# Side-chain substitutions in a minibinder against GlpE

GlpE from Alteromonadaceae is a thiosulfate sulfurtransferase, a sulfur-transfer enzyme of the rhodanese family. The site considered here combines a helical face with neighbouring polar loops and a short stretch of strand. All structures and effects below come from a predictive model, and none rests on a binding measurement.

Target sequence: MTQFQHIDVEQTKKMVETQTAVVVDIRDEASFCAGHIPGSLHFHNRSMQDFLQEYDEDMPLIVTCYHGISSQPAAQYFTEQGYTTVYSMDGGFTHWQTMYPEMVAQGE

Starting binder, 88 residues: MLEEFKEKFNKLLEEMYKIEDIEEAKRKFKEKFREIKKEFEEDFKKEGLDMSRVTGQLFMMQVMEGKVKNDELFDSLVEGFFEVMKEQ

Predicted complex (target, then binder):
């Protein structure tokens, strides 16, 4: 059985800058709009079936929440849906914002 | 058995969102979830099911179906779940 992997904010930054993975932010809409990693896909209250039709299963995903806690069961869920490379970002957006405050987008 | 576990867990999660104080909600969630864990853990072992994995899936289905928000309370409840599952 395929399982998700852990990734830290430093490695996430590298993968975002090289476009080798896409960040999936699972926080509620207010939190996402207040600040998120640039280029993040917002996945909250969305159909997984629609997501699967839109985004290829071979696309590497980095799942992000507030603190890196709820992103773990979320990453496992994406893996079980067929995504072959899925990470949960340790420390979540809170740690990202602390480390890279100038790399934060706002809005939808 | 699995349907009964899911029903009790989902009801517990719903009740926690009625509590305004996040720390009180986490404390009460852990107390009640320990009772649920004790009630079902032998059945899970007997059927070869992983309670941690099933429960994680239930958390995520509630968010994805729009029944709860993935907010600070949600993270605290998931953390409480992890803490209970680490107890002996």
């Amino acid at each position: 059985m395929t399982q998700f992997q852990h990734i830290d904010v430093e490695q996430t930054k590298k993968m975002v800058e090289t476009q080798t993975a896409v960040v999936v932010d699972i926080r509620d809409e207010a939190s996402f709009c207040a600040g998120h990693i640039p280029g993040s896909l917002h996945f909250h209250n969305r159909s997984m079936q629609d997501f699967l039709q839109e985004y290829d299963e071979d696309m590497p995903l980095i799942v992000t929440c507030y603190h890196g806690i709820s992103s773990q069961p979320a990453a496992q869920y994406f893996t079980e849906q067929g995504y072959t490379t899925v990470y949960s970002m340790d420390g979540g957006f809170t740690h990202w914002q602390t480390m890279y405050p100038e790399m934060v987008a706002q809005g939808e | 058995m699995l349907e009964e576990f899911k029903e009790k867990f989902n009801k517990l999660l719903e009740e926690m969102y009625k509590i305004e104080d996040i720390e009180e909600a986490k404390r009460k969630f852990k107390e009640k979830f320990r009772e649920i864990k004790k009630e079902f853990e032998e059945d899970f072992k007997k059927e070869g099911l992983d309670m941690s994995r099933v429960t994680g899936q239930l958390f995520m289905m509630q968010v994805m179906e729009g029944k709860v928000k993935n907010d600070e309370l949600f993270d605290s409840l998931v953390e409480g779940f992890f803490e209970v599952m680490k107890e002996q």

The binder meets the site with helices 3 and 4 and the loop between them. Each candidate alters the baseline, the best design so far, and is compared with it. Substitutions always refer to the binder.

1. Glu79→Met, in helix 4, leaves predicted binding unchanged. Glutamate only grazes target Ile69, whereas methionine rests against it, and binder Val63 gains contact with target His44. The nonpolar pairing is reasonable but brings no evident benefit, so the baseline stands.

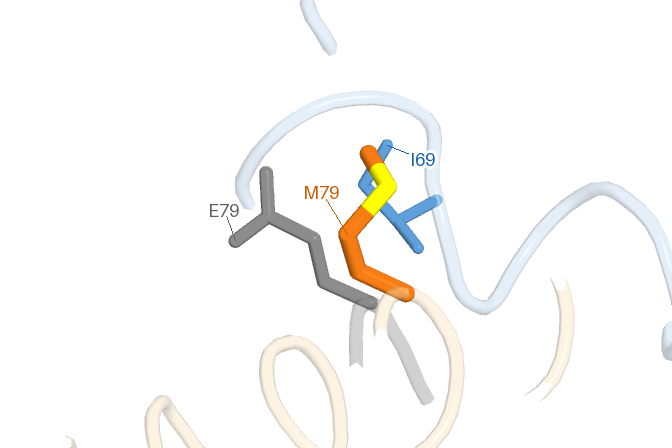
Glu79→Met beside target Ile69, with the old side chain gray, the new one orange and target residues blue. In every panel, a dashed line is a polar contact in that particular model; the text counts only contacts that most of the models share.

2. Gly56→Ala, Asn70→Tyr, Glu79→Met and Phe82→Ser together lower predicted affinity and are not kept. No reliable pose emerges. In the baseline, loop residue Asn70 hydrogen-bonds to target Ile26, Asp28, His44 and Ser70, while Phe82 lies against target Ile69 and Gln72. Tyrosine may crowd the polar site and serine may leave Ile69 less covered, but these effects cannot be separated.

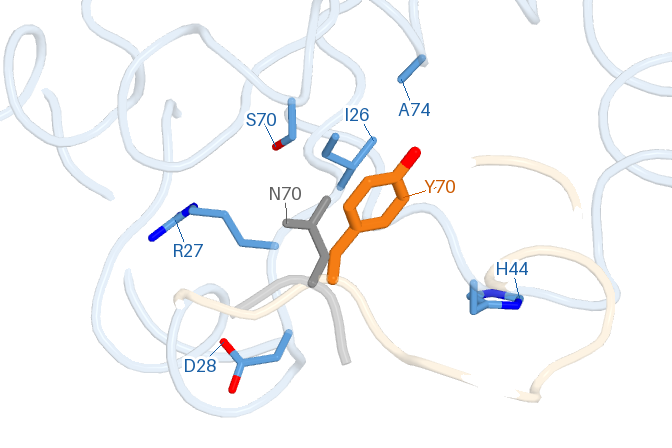
Asn70→Tyr among target Ile26, Arg27, Asp28, His44 and Ser70.

3. Glu79→Arg is predicted to be harmless, though no improvement on the baseline. Arginine reaches target Ile69 more fully than glutamate, while binder Arg53 loses contact with target Met1. Tolerance of a charge reversal suggests that electrostatics matter little at this position.

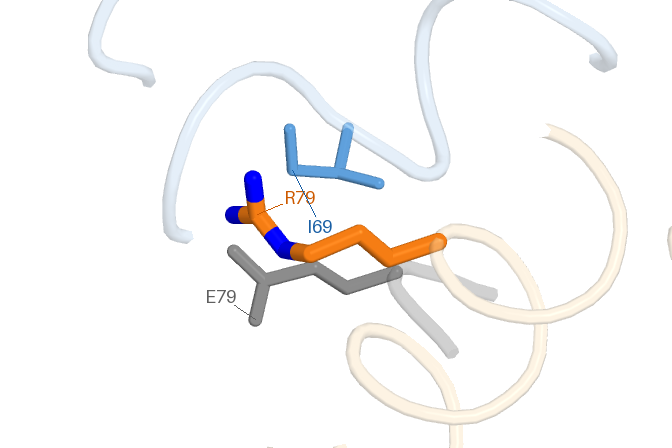
Glu79→Arg next to target Ile69.

4. With Val63→Leu, in helix 3, predicted affinity is about the same, and valine stays. Valine brushes target His44 and Asn45, and leucine brushes only Asn45. The extra carbon apparently finds no pocket to fill.

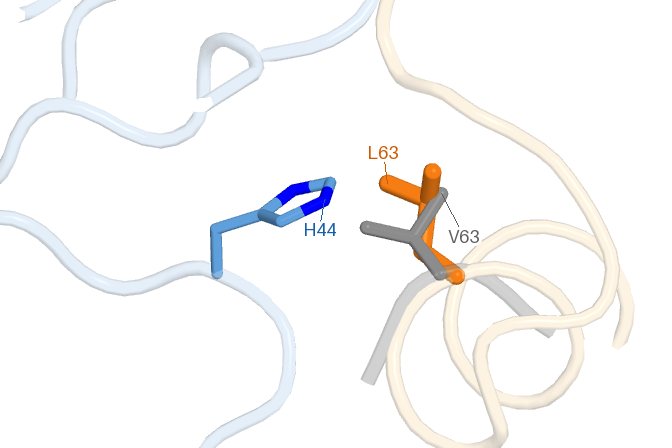
Val63→Leu near target His44.

5. Glu79→Ala also leaves predicted binding unchanged and is not adopted. Alanine, like glutamate, makes only glancing contact with target Ile69. Binder Asp75 gains a hydrogen bond to the backbone of target Ser70, and binder Arg53 leaves target Met1. Long, short and charged residues all serve at position 79, which suggests that it is peripheral.

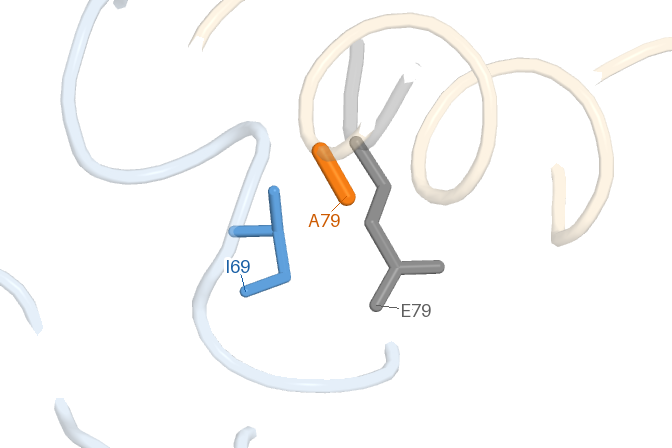
Glu79→Ala alongside target Ile69.

6. The combination of Arg53→Ala, Phe74→Tyr, Asp75→Ser and Glu79→Asp is predicted to be harmful and is set aside. Its placement on the target is uncertain. Alanine cannot keep the salt bridge from Arg53, in helix 3, to target Glu80. In helix 4, serine may fall short of Asp75's hydrogen bonds to target Ser70 and the His67 backbone, and tyrosine adds a hydroxyl to a ring lying against Ser70. Any of these could contribute.

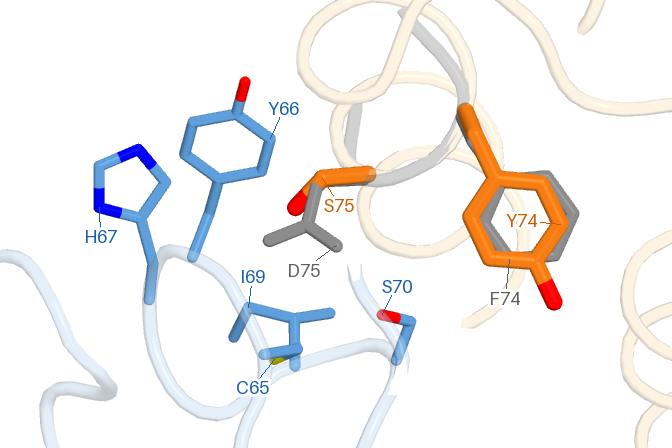
Asp75→Ser and Phe74→Tyr, overlaid on the baseline pose, with target Tyr66, His67, Ile69 and Ser70.

7. With Arg53→Phe, Met60→Lys, Met64→Thr and Glu79→Gln, predicted affinity falls sharply, and the baseline holds. The model cannot place this candidate with confidence. In helix 3 of the baseline, Met60 covers target Pro73 and Ala74, and Met64 covers target Phe43 and Tyr77. A charged lysine and a short threonine probably suit this nonpolar surface poorly, and phenylalanine cannot form the salt bridge to target Glu80.

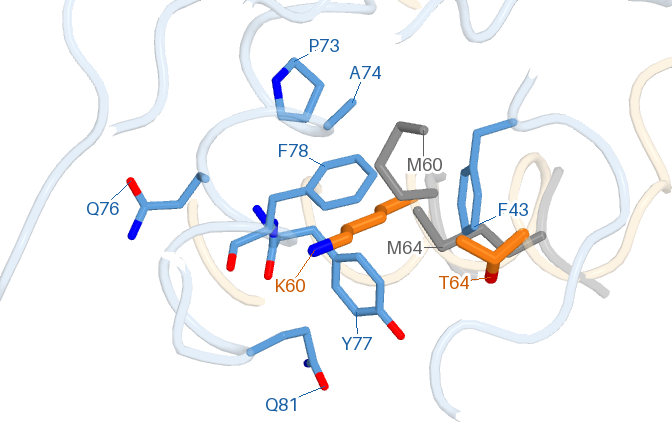
Met60→Lys and Met64→Thr, overlaid on the baseline pose, facing target Phe43, Pro73, Ala74 and Tyr77.

8. Val63→Thr, Glu65→Lys, Gly66→Tyr and Val68→Ile are jointly expected to reduce affinity greatly, and are dropped. No dependable pose is found. The original residues, at the end of helix 3 and in the loop, only skim target His44 or Asn45, so their contacts do not explain the loss. The turn may need glycine's backbone flexibility.

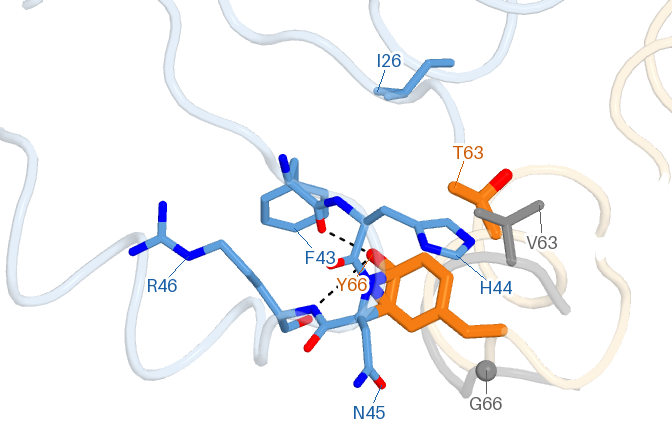
Gly66→Tyr and Val63→Thr near target Phe43, His44, Asn45 and Arg46.

9. Met64→Glu raises predicted affinity greatly and becomes the baseline. Glutamate keeps methionine's contacts with target Phe43 and Tyr77 and extends to Ser47 and Met48. It hydrogen-bonds to target Tyr77 and the Met48 backbone, while its own backbone bonds to that of target Arg46. The likely advantage is that its carbon stem still packs against the rings while its carboxylate accepts hydrogen bonds that methionine does not make. Binder Met60 and Val63 also gain contact with target Phe43, though binder Asn70 loses its bond to target Ser70.

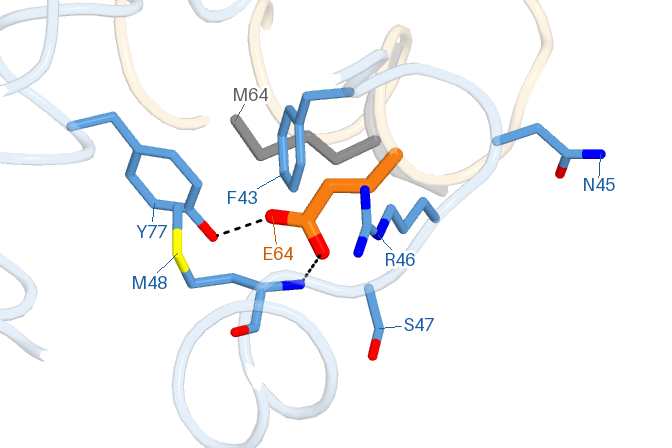
Met64→Glu with target Phe43, Arg46, Ser47, Met48 and Tyr77.

10. Predicted binding is much reduced by Met60→Tyr, Val63→Ser, Glu64→Thr and Lys69→Arg, which are not carried forward. The pose becomes unreliable. Threonine is probably too short to reproduce Glu64's hydrogen bonds, and a rigid tyrosine may not fit where Met60 nestles among target Phe43, Pro73, Ala74 and Tyr77. Serine also offers target Phe43 less nonpolar surface than valine does.

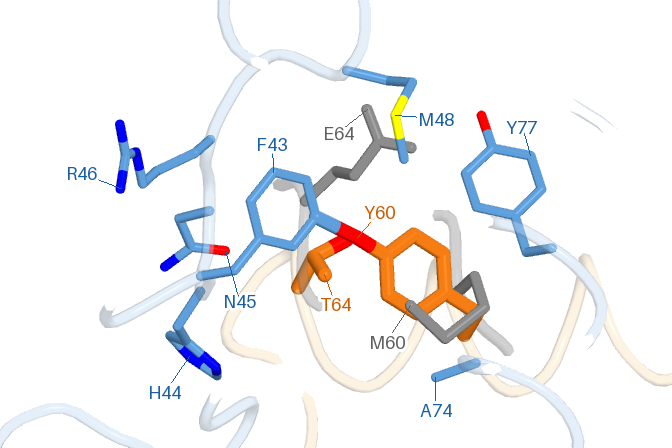
Glu64→Thr and Met60→Tyr near target Phe43, Arg46, Met48, Ala74 and Tyr77.

11. For Arg53→Ile, Met60→Lys, Gly66→Glu and Asp71→Glu, predicted affinity is far lower, so the baseline remains. No convincing complex is modelled. The set removes an arginine that pairs with target Glu80, again puts charge at nonpolar position 60, and replaces the loop glycine. It also lengthens Asp71, in helix 4, which hydrogen-bonds to target Ser31 and the Asp28 backbone. No single cause can be identified.

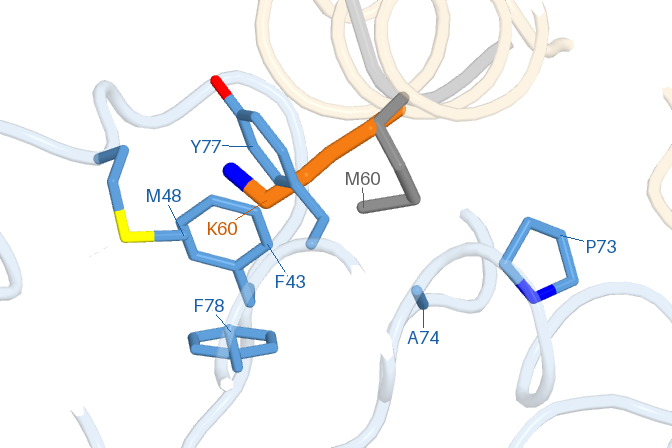
Met60→Lys, overlaid on the baseline pose, among target Phe43, Pro73, Ala74 and Tyr77.

12. Asn70→His reduces predicted binding and is not retained. In the current baseline, asparagine has only a light contact with target Asp28. Histidine lies against target Ile26 and Arg27 and hydrogen-bonds to Ile26, Asp28, His44, Tyr66 and Ser70. However, binder Met60 and Val63 lose target Phe43, and Val63 loses its backbone bond to target Asn45. The richer loop contacts seem to come at the expense of helix 3.

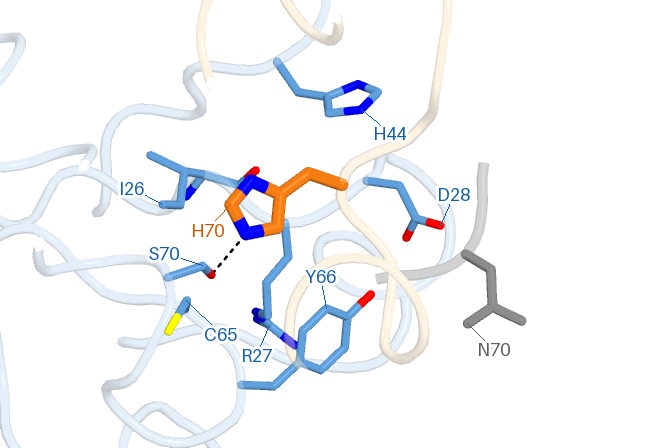
Asn70→His, with the baseline binder overlaid on the new pose, among target Ile26, Arg27, Asp28, His44, Tyr66 and Ser70.

13. Val63→Thr, Asp71→Tyr, Val78→Asn and Glu79→Asn are predicted to be very harmful as a group, and none is kept. The binding geometry is left unresolved. Val63 contacts target Phe43, and Val78, in helix 4, sits against target Ile69, Ser70 and Pro73, so polar replacements may weaken both patches. Tyrosine may also be too bulky for Asp71's place beside target Arg27, Asp28 and Tyr66.

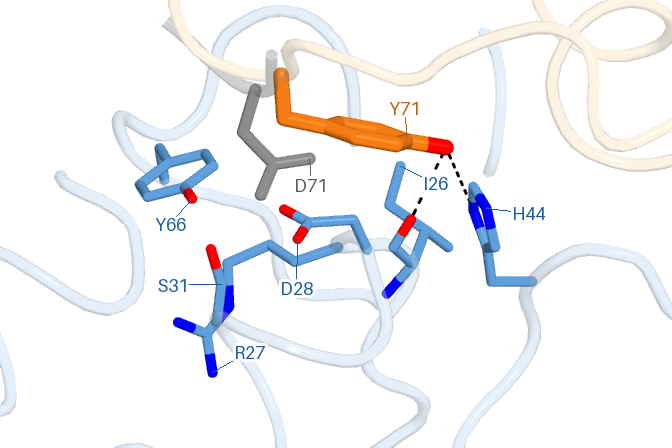
Asp71→Tyr beside target Arg27, Asp28, Ser31 and Tyr66.

14. Predicted affinity falls steeply with Glu64→Arg, Lys69→Leu, Asp75→Glu and Phe82→Trp, leaving the baseline in place. Glu75 reaches more of the target loop from Cys65 to Ser70 than aspartate does, and Leu69, like lysine, only brushes target Asp28. Arg64 keeps target Phe43 and Tyr77 but loses Ser47 and Met48, including the bond to the Met48 backbone. Trp82 makes no stable contact, whereas phenylalanine covers target Ile69, Gln72 and Pro73. The losses at 64 and 82 plausibly outweigh the added loop contacts.

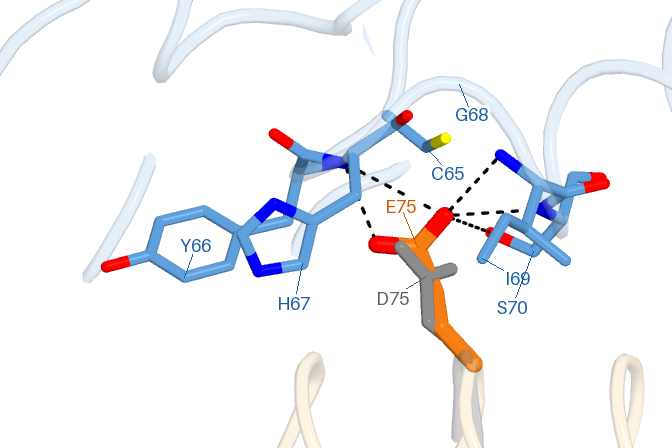
Asp75→Glu along the target segment from Cys65 to Ser70.

15. Arg53→Lys, Gln57→Arg and Glu79→Asp together improve predicted binding and form the new baseline. In helix 3, Gln57's hydrogen bond to target Glu80 gives way to a salt bridge from Arg57, which also lies against target Tyr77. Lys53 gives up arginine's bridge to Glu80, and Asp79 settles against target Ile69. Binder Asn70 regains target Ile26 and Arg27, while binder Met60 and Val63 lose target Phe43. Arg57's combination of charge pairing and packing is a plausible source of the gain, though it is not tested alone.

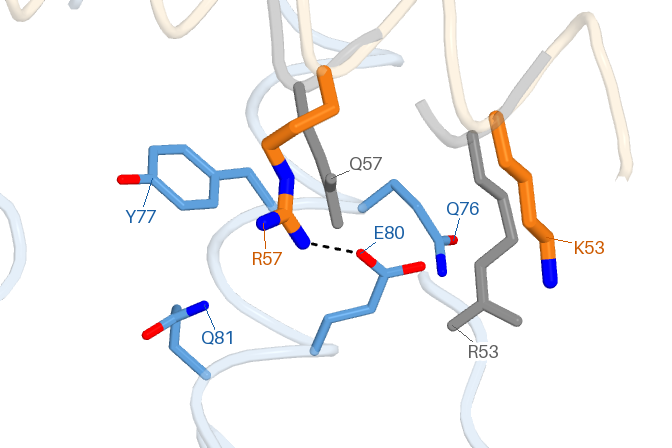
Gln57→Arg and Arg53→Lys near target Gln76, Tyr77, Glu80 and Gln81.

16. Lys53→Arg, Thr55→Ile, Asp79→Glu and Phe81→Trp are expected to enhance affinity, and all enter the baseline. Arg53 restores its salt bridge, so target Glu80 now pairs with both binder arginines. Trp81, in helix 4, reaches target Pro73, which phenylalanine does not steadily touch. Position 55 stays out of the interface, and Glu79 returns to grazing target Ile69. Binder Val63 recovers target Phe43 and its backbone bond to target Asn45, as binder Asn70 withdraws from target Ile26 and Arg27. The gain may be shared among these changes.

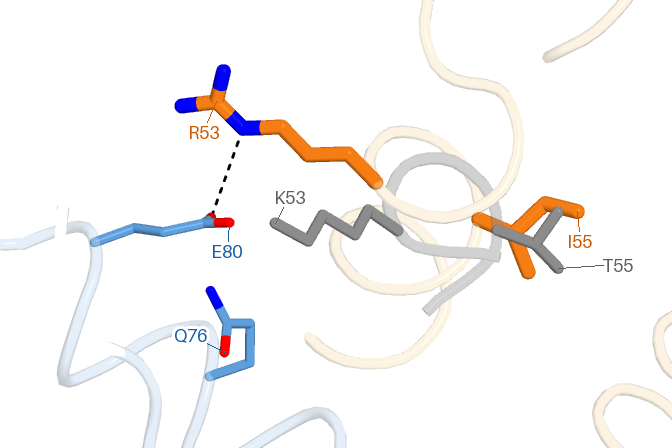
Lys53→Arg and Thr55→Ile, shown with target Gln76 and Glu80.

17. With Val63→Pro, Glu65→Val and Asp71→Asn, predicted affinity is much lower, and the baseline is kept. The model settles on no trustworthy pose. Proline lacks an amide hydrogen and may distort helix 3 where Val63 bonds to the backbone of target Asn45. Glu65 has little contact to lose. Asparagine would remove the like-charge pairing of Asp71 with target Asp28, but any such benefit is not visible in this combination.

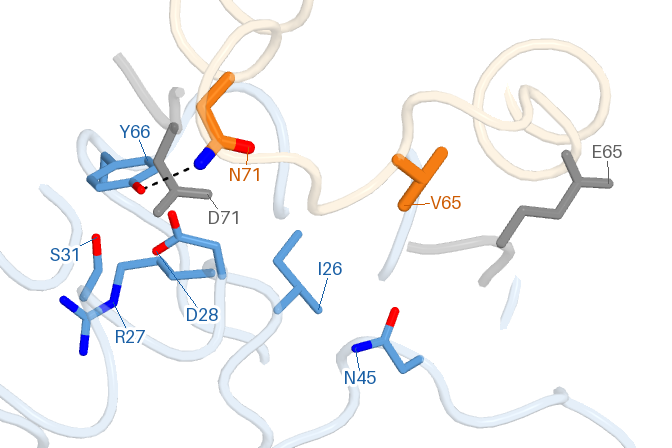
Asp71→Asn and Glu65→Val with target Arg27, Asp28, Ser31, Asn45 and Tyr66.

The best design is candidate 16, which differs from the start by Thr55→Ile, Gln57→Arg, Met64→Glu and Phe81→Trp. Its interface is modelled with confidence, and its predicted affinity is far higher than that of the starting binder.

Final sequence: MLEEFKEKFNKLLEEMYKIEDIEEAKRKFKEKFREIKKEFEEDFKKEGLDMSRVIGRLFMMQVEEGKVKNDELFDSLVEGWFEVMKEQ

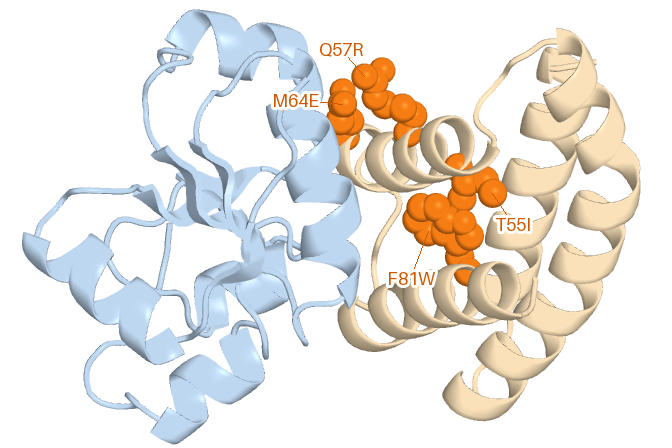
The final complex, with the target pale blue, the binder pale orange and side chains that differ from the start as orange spheres.

The predictions favor, most clearly, glutamate at binder position 64, where it packs against target Phe43 and Tyr77 and hydrogen-bonds to Tyr77 and the Met48 backbone. The best model also places arginines at 53 and 57 against target Glu80. Nonpolar binder residues Met60, Val63, Val78, Trp81 and Phe82 cover the surface formed by target Phe43, Ile69, Pro73, Ala74 and Tyr77, and binder Phe74 rests on target Ser70. Short acidic side chains at 71 and 75 hydrogen-bond to the target around Asp28 and Ser31, and His67 and Ser70, respectively. Position 79 tolerates varied chemistry.

The predictions disfavor histidine at 70, despite its added hydrogen bonds. Less certainly, since these changes occur only in combinations, they argue against lysine or tyrosine at 60, polar residues at 63 and 78, proline at 63, threonine or arginine at 64, serine or tryptophan at 82, and replacing binder Gly66 or Asp71.